Mutating a minibinder against a pyocin knob protein

The binder covers a patch of strands and loops where hydrophobic side chains lie among lysines and acidic residues. This surface belongs to a pyocin knob domain-containing protein from Enterobacteriaceae. All structures and outcomes here are computed, not measured in an assay.

Target sequence: MGSENGVSVPDYDNANNIVYNGFYAGRGTSASNYADAYSPLLAMSRDARGVSQLQATTNGRLFLRGAWESAWTNWREAYTTGNTTKASDGTLKAASPVIRIVKSFESNQRNDIDEEGFTWSGVGTVNSEAEGVLITRQNVGVYVISGAASLATSGWQLLPPMDPGGMGELGIVEAEENEGGNITIRLYKRIYILSDDGEIVKTKGEPIDVPPNSWIDVRLDMPEDSIFNQKSLRIPQV

Starting binder: MEELTIEEGVEEFKKLFVEEEKDEQQEILTQLNKQGKIDDILEELAKVYKELGFDGVNYLIDPDPETLEVSVTRL

The predicted pose of the binder on its target:
């Protein structure tokens, strides 16, 4: 069965029609219902009612979906080293698009802030999926993000600066989306009130800048014309 | 500086509430903050503070994120 190239016929331009075991390919711009129109597709069929599909894309992403009696799930992307990022405390978080905010380029002592595809853009770094984002510091503890559409609408959005040695959060961070797509990030000192009724209340102190050796993580949604949103439409080089 | 346990910090801090030694209170919290234990010690101290029955007195606990020194201010 198709030992050279995946099956590529007009009926299989619609991935919903692919219900038999094998390797398939849509014909690029004619393809529909693929996770990536320019990548091969693996189909696994129990019988034509129960089908699952995988795409390992030409740019290293992994997608899966399934159908029972032609009722297809949405495509779901698996986490890989290519779509996760390390938070300031070393834990893995969903990546793409992500930025890291610091007080300034000069105040940063961390060598890893611009690793794994992050590049400097103002007072922070942006990964390749966040290309076009600029981060500016307006005041003590006030940072403005321009070039994004919004904070991410699913999953995590905002992580405070964290001690790289695991000693915890170094402040309280808040975000506000402004009209026109700018996002304001505010960082406050973490303080506590010990009350006479035996309660401890963690609360916001004065504004502070991002402490040395730490950063704020922000996950974003990007505009439709961004590199991130245009990737799934591009034809990989053959 | 020797590493304090939460139990040791609570016992020392209880003595300092009774003796009202602000500088020593701040030093204990600073040591524990540098060990990453500030949340744990404050949670336990809140229980002790309630048991001791202090009336109408609140404290501001203010750890510095750069130096990790903790200041304590009576409100």
């Amino acid at each position: 069965m198709g030992s050279e190239n995946g099956v590529s016929v007009p009926d299989y331009d619609n991935a919903n029609n692919i219900v038999y075991n094998g390797f398939y390919a849509g014909r690029g711009t004619s393809a529909s219902n693929y996770a990536d129109a320019y990548s091969p597709l693996l189909a696994m069929s129990r019988d034509a009612r129960g089908v699952s599909q995988l795409q390992a894309t030409t740019n290293g992403r992994l997608f899966l979906r399934g159908a029972w009696e032609s009722a297809w799930t949405n495509w779901r992307e698996a986490y890989t080293t290519g779509n996760t990022t390390k938070a300031s405390d070393g834990t893995l978080k969903a990546a793409s698009p992500v930025i890291r905010i610091v007080k300034s380029f000069e105040s940063n002592q961390r060598n890893d802030i611009d690793e794994e595809g992050f590049t400097w853009s103002g007072v922070g770094t942006v990964n390749s999926e966040a290309e076009g984002v600029l981060i500016t510091r307006q005041n003590v503890g006030v940072y403005v993000i321009s070039g994004a559409a919004s904070l991410a609408t699913s999953g995590w959005q905002l992580l405070p600066p964290m001690d790289p040695g695991g000693m915890g959060e170094l402040g309280i961070v808040e975000a506000e989306e402004n009209e026109g797509g700018n996002i304001t990030i505010r960082l406050y000192k973490r303080i506590y009130i010990l009350s006479d009724d035996g309660e401890i209340v963690k609360t916001k102190g004065e504004p502070i800048d991002v402490p040395p050796n730490s950063w704020i993580d922000v996950r974003l949604d990007m505009p439709e014309d961004s590199i991130f949103n245009q990737k799934s439409l591009r034809i990989p080089q053959v | 500086m020797e590493e304090l346990t939460i139990e040791e910090g609570v016992e020392e801090f209880k003595k300092l509430f009774v003796e009202e030694e602000k500088d020593e209170q701040q030093e204990i919290l600073t040591q524990l903050n540098k060990q990453g234990k500030i949340d744990d010690i404050l949670e336990e101290l809140a229980k002790v503070y309630k048991e001791l029955g202090f009336d109408g007195v609140n404290y501001l606990i203010d750890p510095d994120p750069e130096t990790l020194e903790v200041s304590v201010t009576r409100l």

The binder has 75 residues, and every residue mentioned with a higher number is the target's. Binder strand 1 pairs with the target's backbone at Y192 and L194, while helix 3 lies alongside. Each variant is compared with the baseline, the best design so far.

Binder Y59, in strand 1, packs against target L194 and shares a backbone hydrogen bond with it. Does Y59->L tighten or loosen predicted binding? It loosens it. No reliable pose emerges, and since leucine can make the same backbone bond, the cause is unclear.

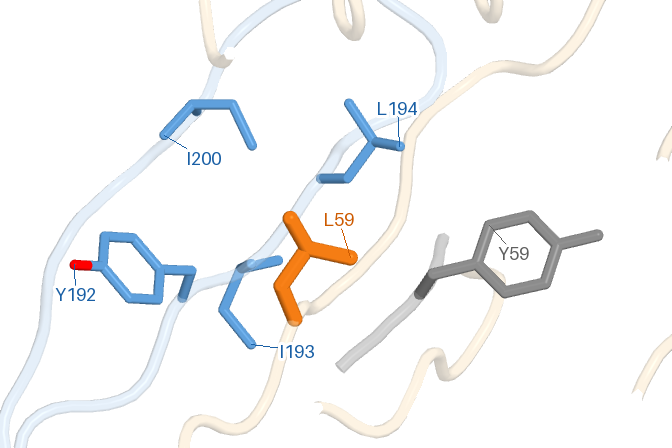
Y59->L overlaid on the earlier pose near Y192, L194 and I200, with the old side chain gray, the new one orange and target residues blue. Throughout, dashed lines are the polar contacts of just the one model drawn; the text follows the consensus of the predictions, so the two can differ.

A46, in helix 3, rests against target G198, E199 and I200. Does A46->M sacrifice predicted binding strength? Yes. The complex becomes uncertain, perhaps because methionine fits poorly where the helix approaches the target.

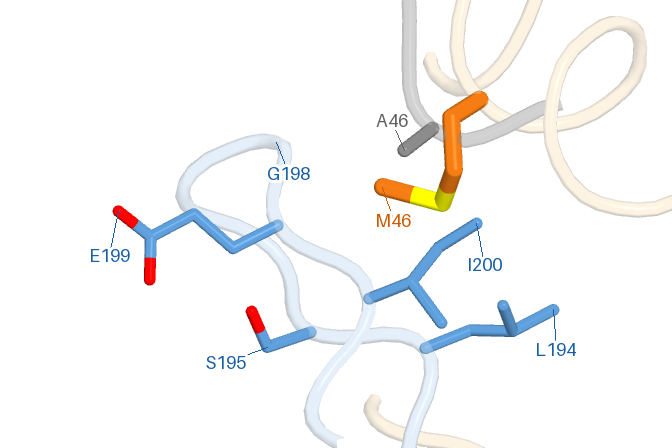
A46->M beside target G198, E199 and I200.

Q35, in helix 2, grazes target M167, and K50, in helix 3, lies against D197 and G198. True or false: Q35->N/K50->I would cost predicted binding. True, and the pose is unreliable. Losing a positive charge beside an acidic loop may hurt, but neither mutation is tested alone.

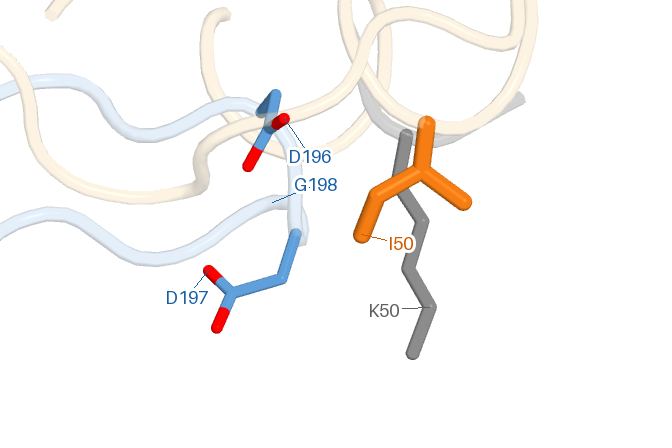
K50->I overlaid on the earlier pose by target D196, D197 and G198.

Loop residue F17 brushes target L194, while D39, in helix 3, hydrogen-bonds to Y192 and forms a salt bridge with K202. Does F17->V/D39->Y improve predicted binding? No, it makes it worse, leaving no dependable pose. Tyrosine cannot form that salt bridge, though valine may share the blame.

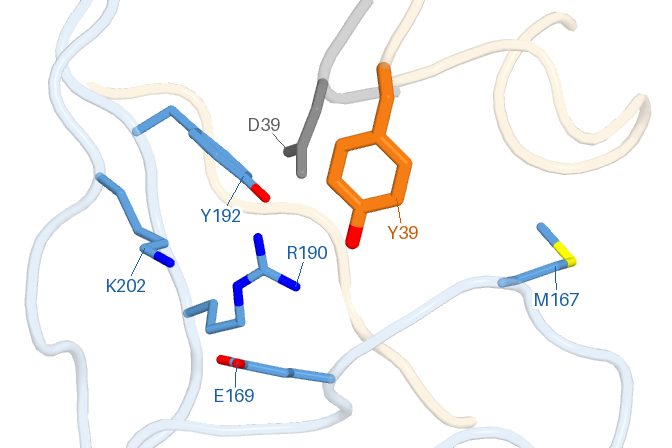
D39->Y near target R190, Y192 and K202.

Besides F17's light contact with L194, I38 in helix 3 skims Y192, and L60 in strand 1 packs on I191 and I193. With F17->S/I38->L/L60->E, is modelled binding tightened or loosened? Seemingly neither, so the baseline stays. S17 has no lasting contact, L38 still skims Y192, and E60 meets both isoleucines, probably through its nonpolar stem.

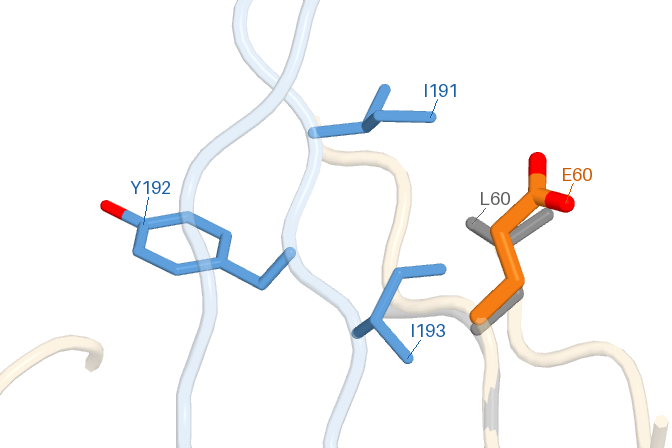
L60->E beside target I191, Y192 and I193.

A46 still faces target G198 through I200. Does A46->I sacrifice computed binding strength? Yes, it does. The binder finds no convincing placement, suggesting that a branched hydrophobic side chain suits this spot no better than methionine.

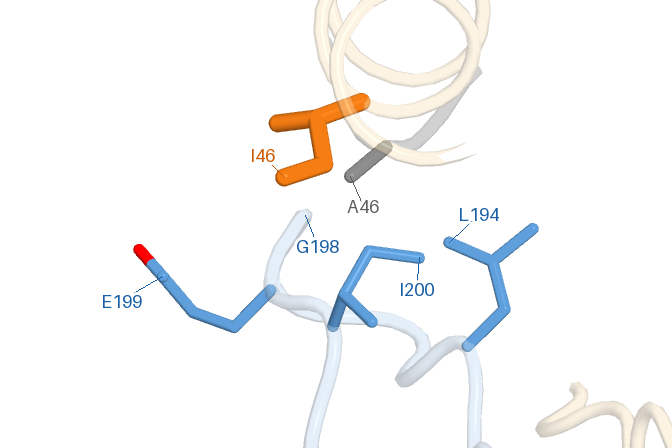
A46->I among target L194, G198, E199 and I200.

D62, in strand 1, packs against target K189 and I191 and forms a salt bridge with the lysine. True or false: D62->E would cost predicted binding. False; the gain is large, and this variant becomes the baseline. E62 keeps the salt bridge and the I191 contact. No new partner explains the gain, but the extra methylene may let the charges meet with less strain.

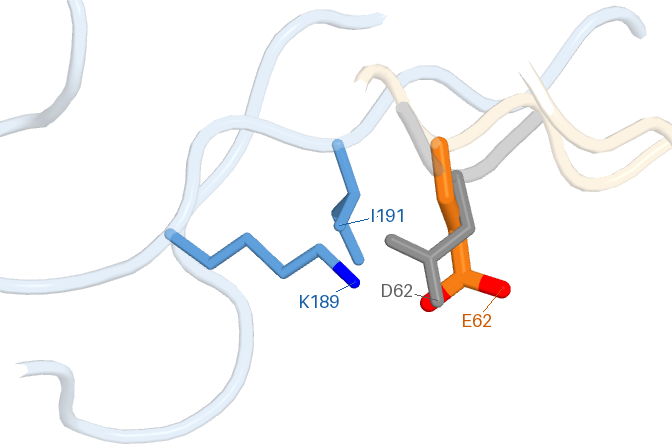
D62->E with target K189 and I191.

Q35 grazes target M167, and loop residue G56 makes a backbone hydrogen bond to D196. Does Q35->L/G56->R improve predicted binding? No, it worsens it. L35 has no stable contact, while R56 lies against D196 and D197 and bonds to D196's backbone. K50 gains a salt bridge to E199, but Y49 leaves S195 and D196. The loop may need glycine's flexibility, though the mutations cannot be separated.

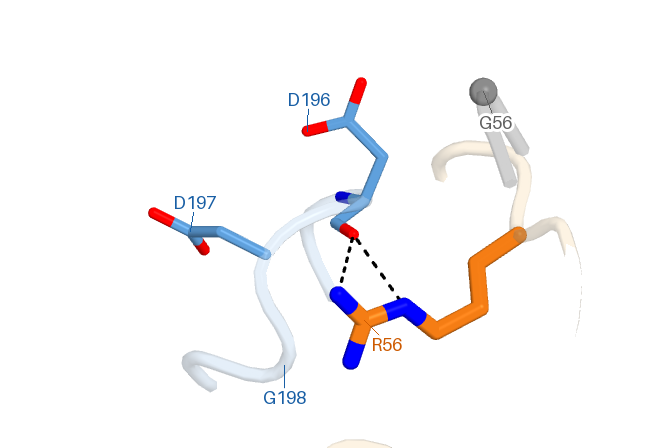
G56->R near target D196, D197 and G198, with the old binder overlaid on the new pose.

N33 and Q35, in helix 2, lightly touch target M167, and L68, in strand 2, brushes D163 and L170. Does N33->P/Q35->N/L68->Y tighten or loosen predicted binding? It loosens it greatly, and no trustworthy pose remains. Proline, which lacks a backbone NH, could disrupt the helix, but it is only one of three suspects.

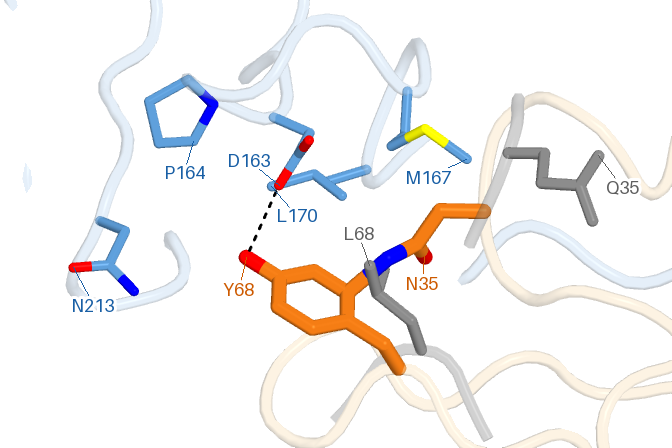
L68->Y and Q35->N near target D163, M167 and L170.

Y49, in helix 3, covers target L194, S195 and D196. Does Y49->I sacrifice modelled binding strength? No, strength is about preserved, and the baseline stands. I49 still reaches L194 and D196, so a smaller hydrophobic side chain appears sufficient.

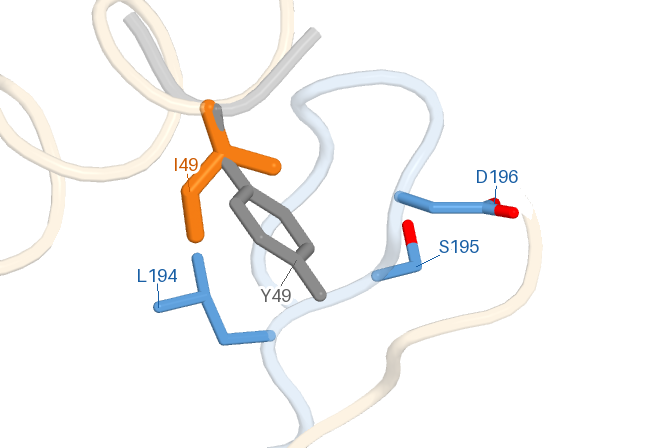
Y49->I beside target L194, S195 and D196.

Loop residue G36 is in faint contact with target M167, and E62 pairs with K189 and packs on I191. True or false: G36->M/E62->K would cost predicted binding. True, and heavily, with no reliable pose. Placing a lysine opposite K189 probably turns attraction into repulsion, although replacing the glycine may also matter.

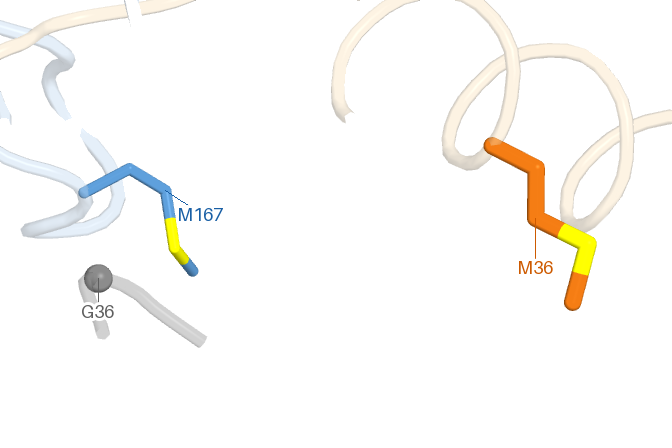
G36->M overlaid on the earlier pose near target M167.

In the present baseline, A46 touches target G198 and I200. Does A46->L improve predicted binding? No, it makes it worse. Leucine adds contacts with L194 and E199, but L42 loses I200 and N58 loses S195. Its own packing seems to come at the expense of other binder residues.

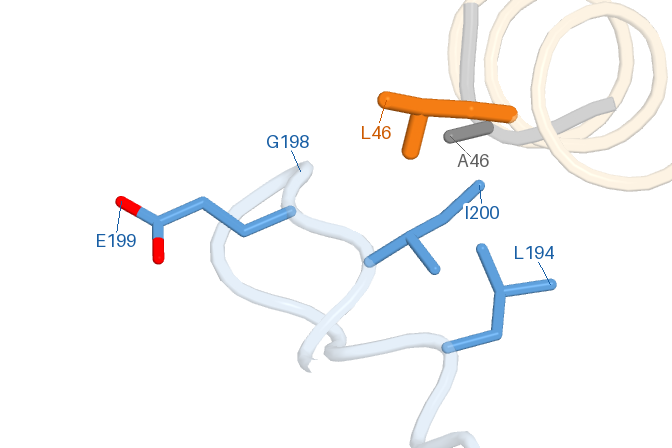
A46->L among target L194, G198, E199 and I200.

Y59 still meets target L194 through both backbone and side chain. With Y59->Q, is computed binding tightened or loosened? Seemingly neither, and tyrosine stays. Q59 keeps the backbone bond without the packing, and Y49 slips off S195 and D196. The ring thus looks dispensable in this baseline, which leaves the earlier leucine result unexplained.

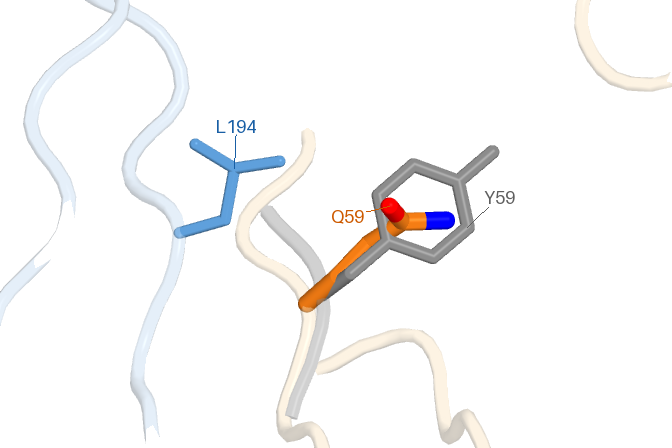
Y59->Q beside target L194.

P65, in the loop after strand 1, packs against target L170 and I208. Does P65->M sacrifice predicted binding strength? Yes, a great deal. Methionine keeps L170 but loses I208. Proline's compact, rigid ring probably both fits this hydrophobic spot and shapes the loop.

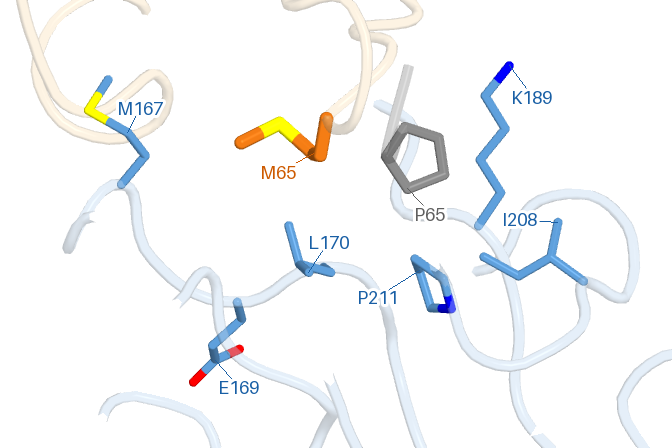
P65->M near target L170, I208 and P211.

In helix 3, L42 packs on target Y192 and I200 and E43 grazes I200, while strand residue L60 rests on I191. True or false: L42->F/E43->T/L60->F would cost predicted binding. True; the loss is large and the pose uncertain. Two new rings may crowd the interface, and threonine is a poor helix former, but no single cause can be assigned.

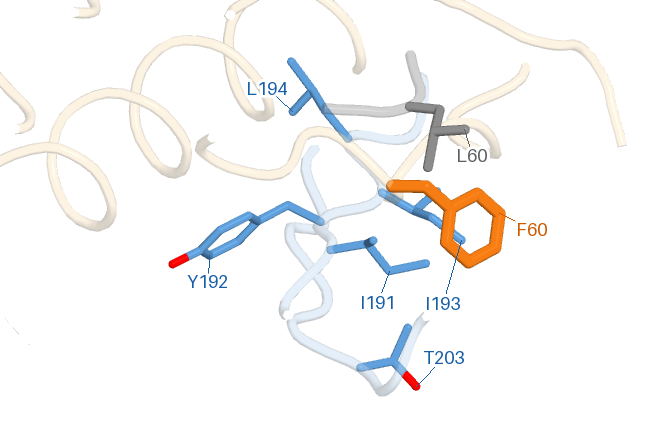
L60->F overlaid on the earlier pose by target I191, Y192 and I193.

D39 now forms salt bridges with target R190 and K202 and a hydrogen bond to Y192, whereas L52, also in helix 3, has no regular target contact. Does D39->E/L52->E improve predicted binding? Yes, and both mutations enter the baseline. E39 gives up R190, keeps its other bonds and packs on Y192, while N33 gains a hydrogen bond to R190. E52 remains out of contact but could act indirectly, so the credit is unresolved.

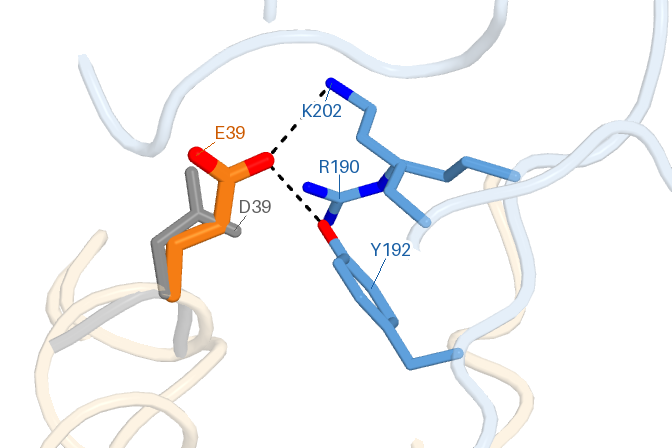
D39->E with target R190, Y192 and K202.

Loop residue E20 makes no sustained contact with the target. Does E20->N tighten or loosen modelled binding? Seemingly neither, so it is not kept. N20 also stays clear, which probably explains the neutral result, although P65 picks up a contact with K189.

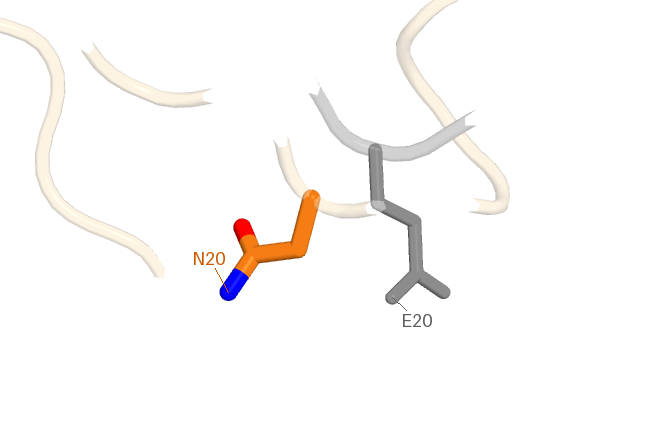
E20->N, with no target residue near enough to be drawn.

E39 engages target Y192 and K202, A46 now touches only G198, and L68 brushes D163 and L170. Does E39->D/A46->E/L68->F sacrifice predicted binding strength? No, strength improves, and all three are kept. D39 retains both polar bonds. E46 packs on E199 and I200 and hydrogen-bonds to I200's backbone, which no hydrophobic side chain could do, perhaps offsetting repulsion from E199. F68 spreads over D163, M167 and L170, and binder F54 joins in at L194, D196 and D197, while Y49 leaves S195 and D196. No mutation can claim the gain alone.

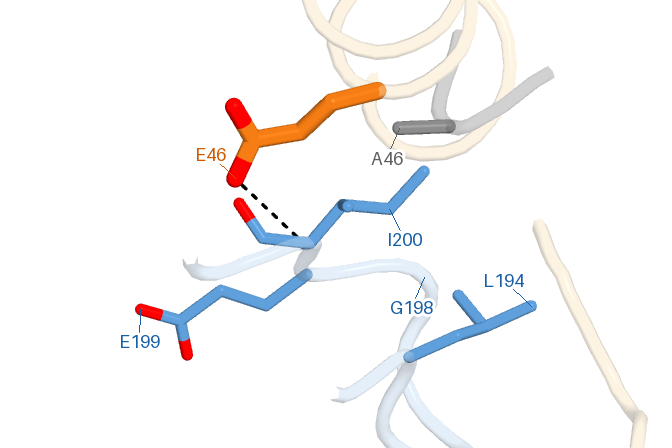
A46->E among target L194, G198, E199 and I200.

This last variant is the best overall. It carries A46->E/L52->E/D62->E/L68->F, has a confidently modelled interface and is predicted to bind far better than the start.

Final binder: MEELTIEEGVEEFKKLFVEEEKDEQQEILTQLNKQGKIDDILEELEKVYKEEGFDGVNYLIEPDPETFEVSVTRL

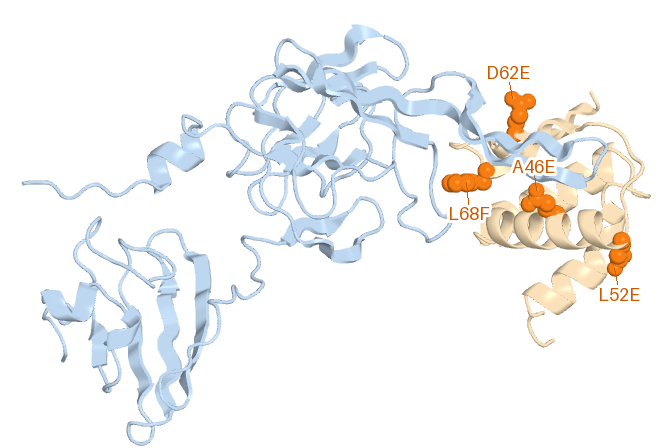
The final complex, with the target pale blue, the binder pale orange and side chains that differ from the start as orange spheres.

For this target, the predictions favor a binder strand that pairs through positions 59 and 61 with L194 and Y192, supported by acidic side chains facing the target's lysines. Glutamate at 62, opposite K189, is the clearest single gain, and either acid at 39 can engage K202 and Y192.

They also favor well-fitted hydrophobic packing: proline at 65 against L170 and I208, leucine at 42 against Y192 and I200, and tyrosine or isoleucine at 49 against L194. Phenylalanine at 68 and glutamate at 46 look useful, though they are only tested together.

The changes to avoid are methionine, isoleucine or leucine at 46, leucine at 59 and methionine at 65. Losing the acid at 39 or 62, or the glycine at 56, also looks risky, on the weaker evidence of combined mutations.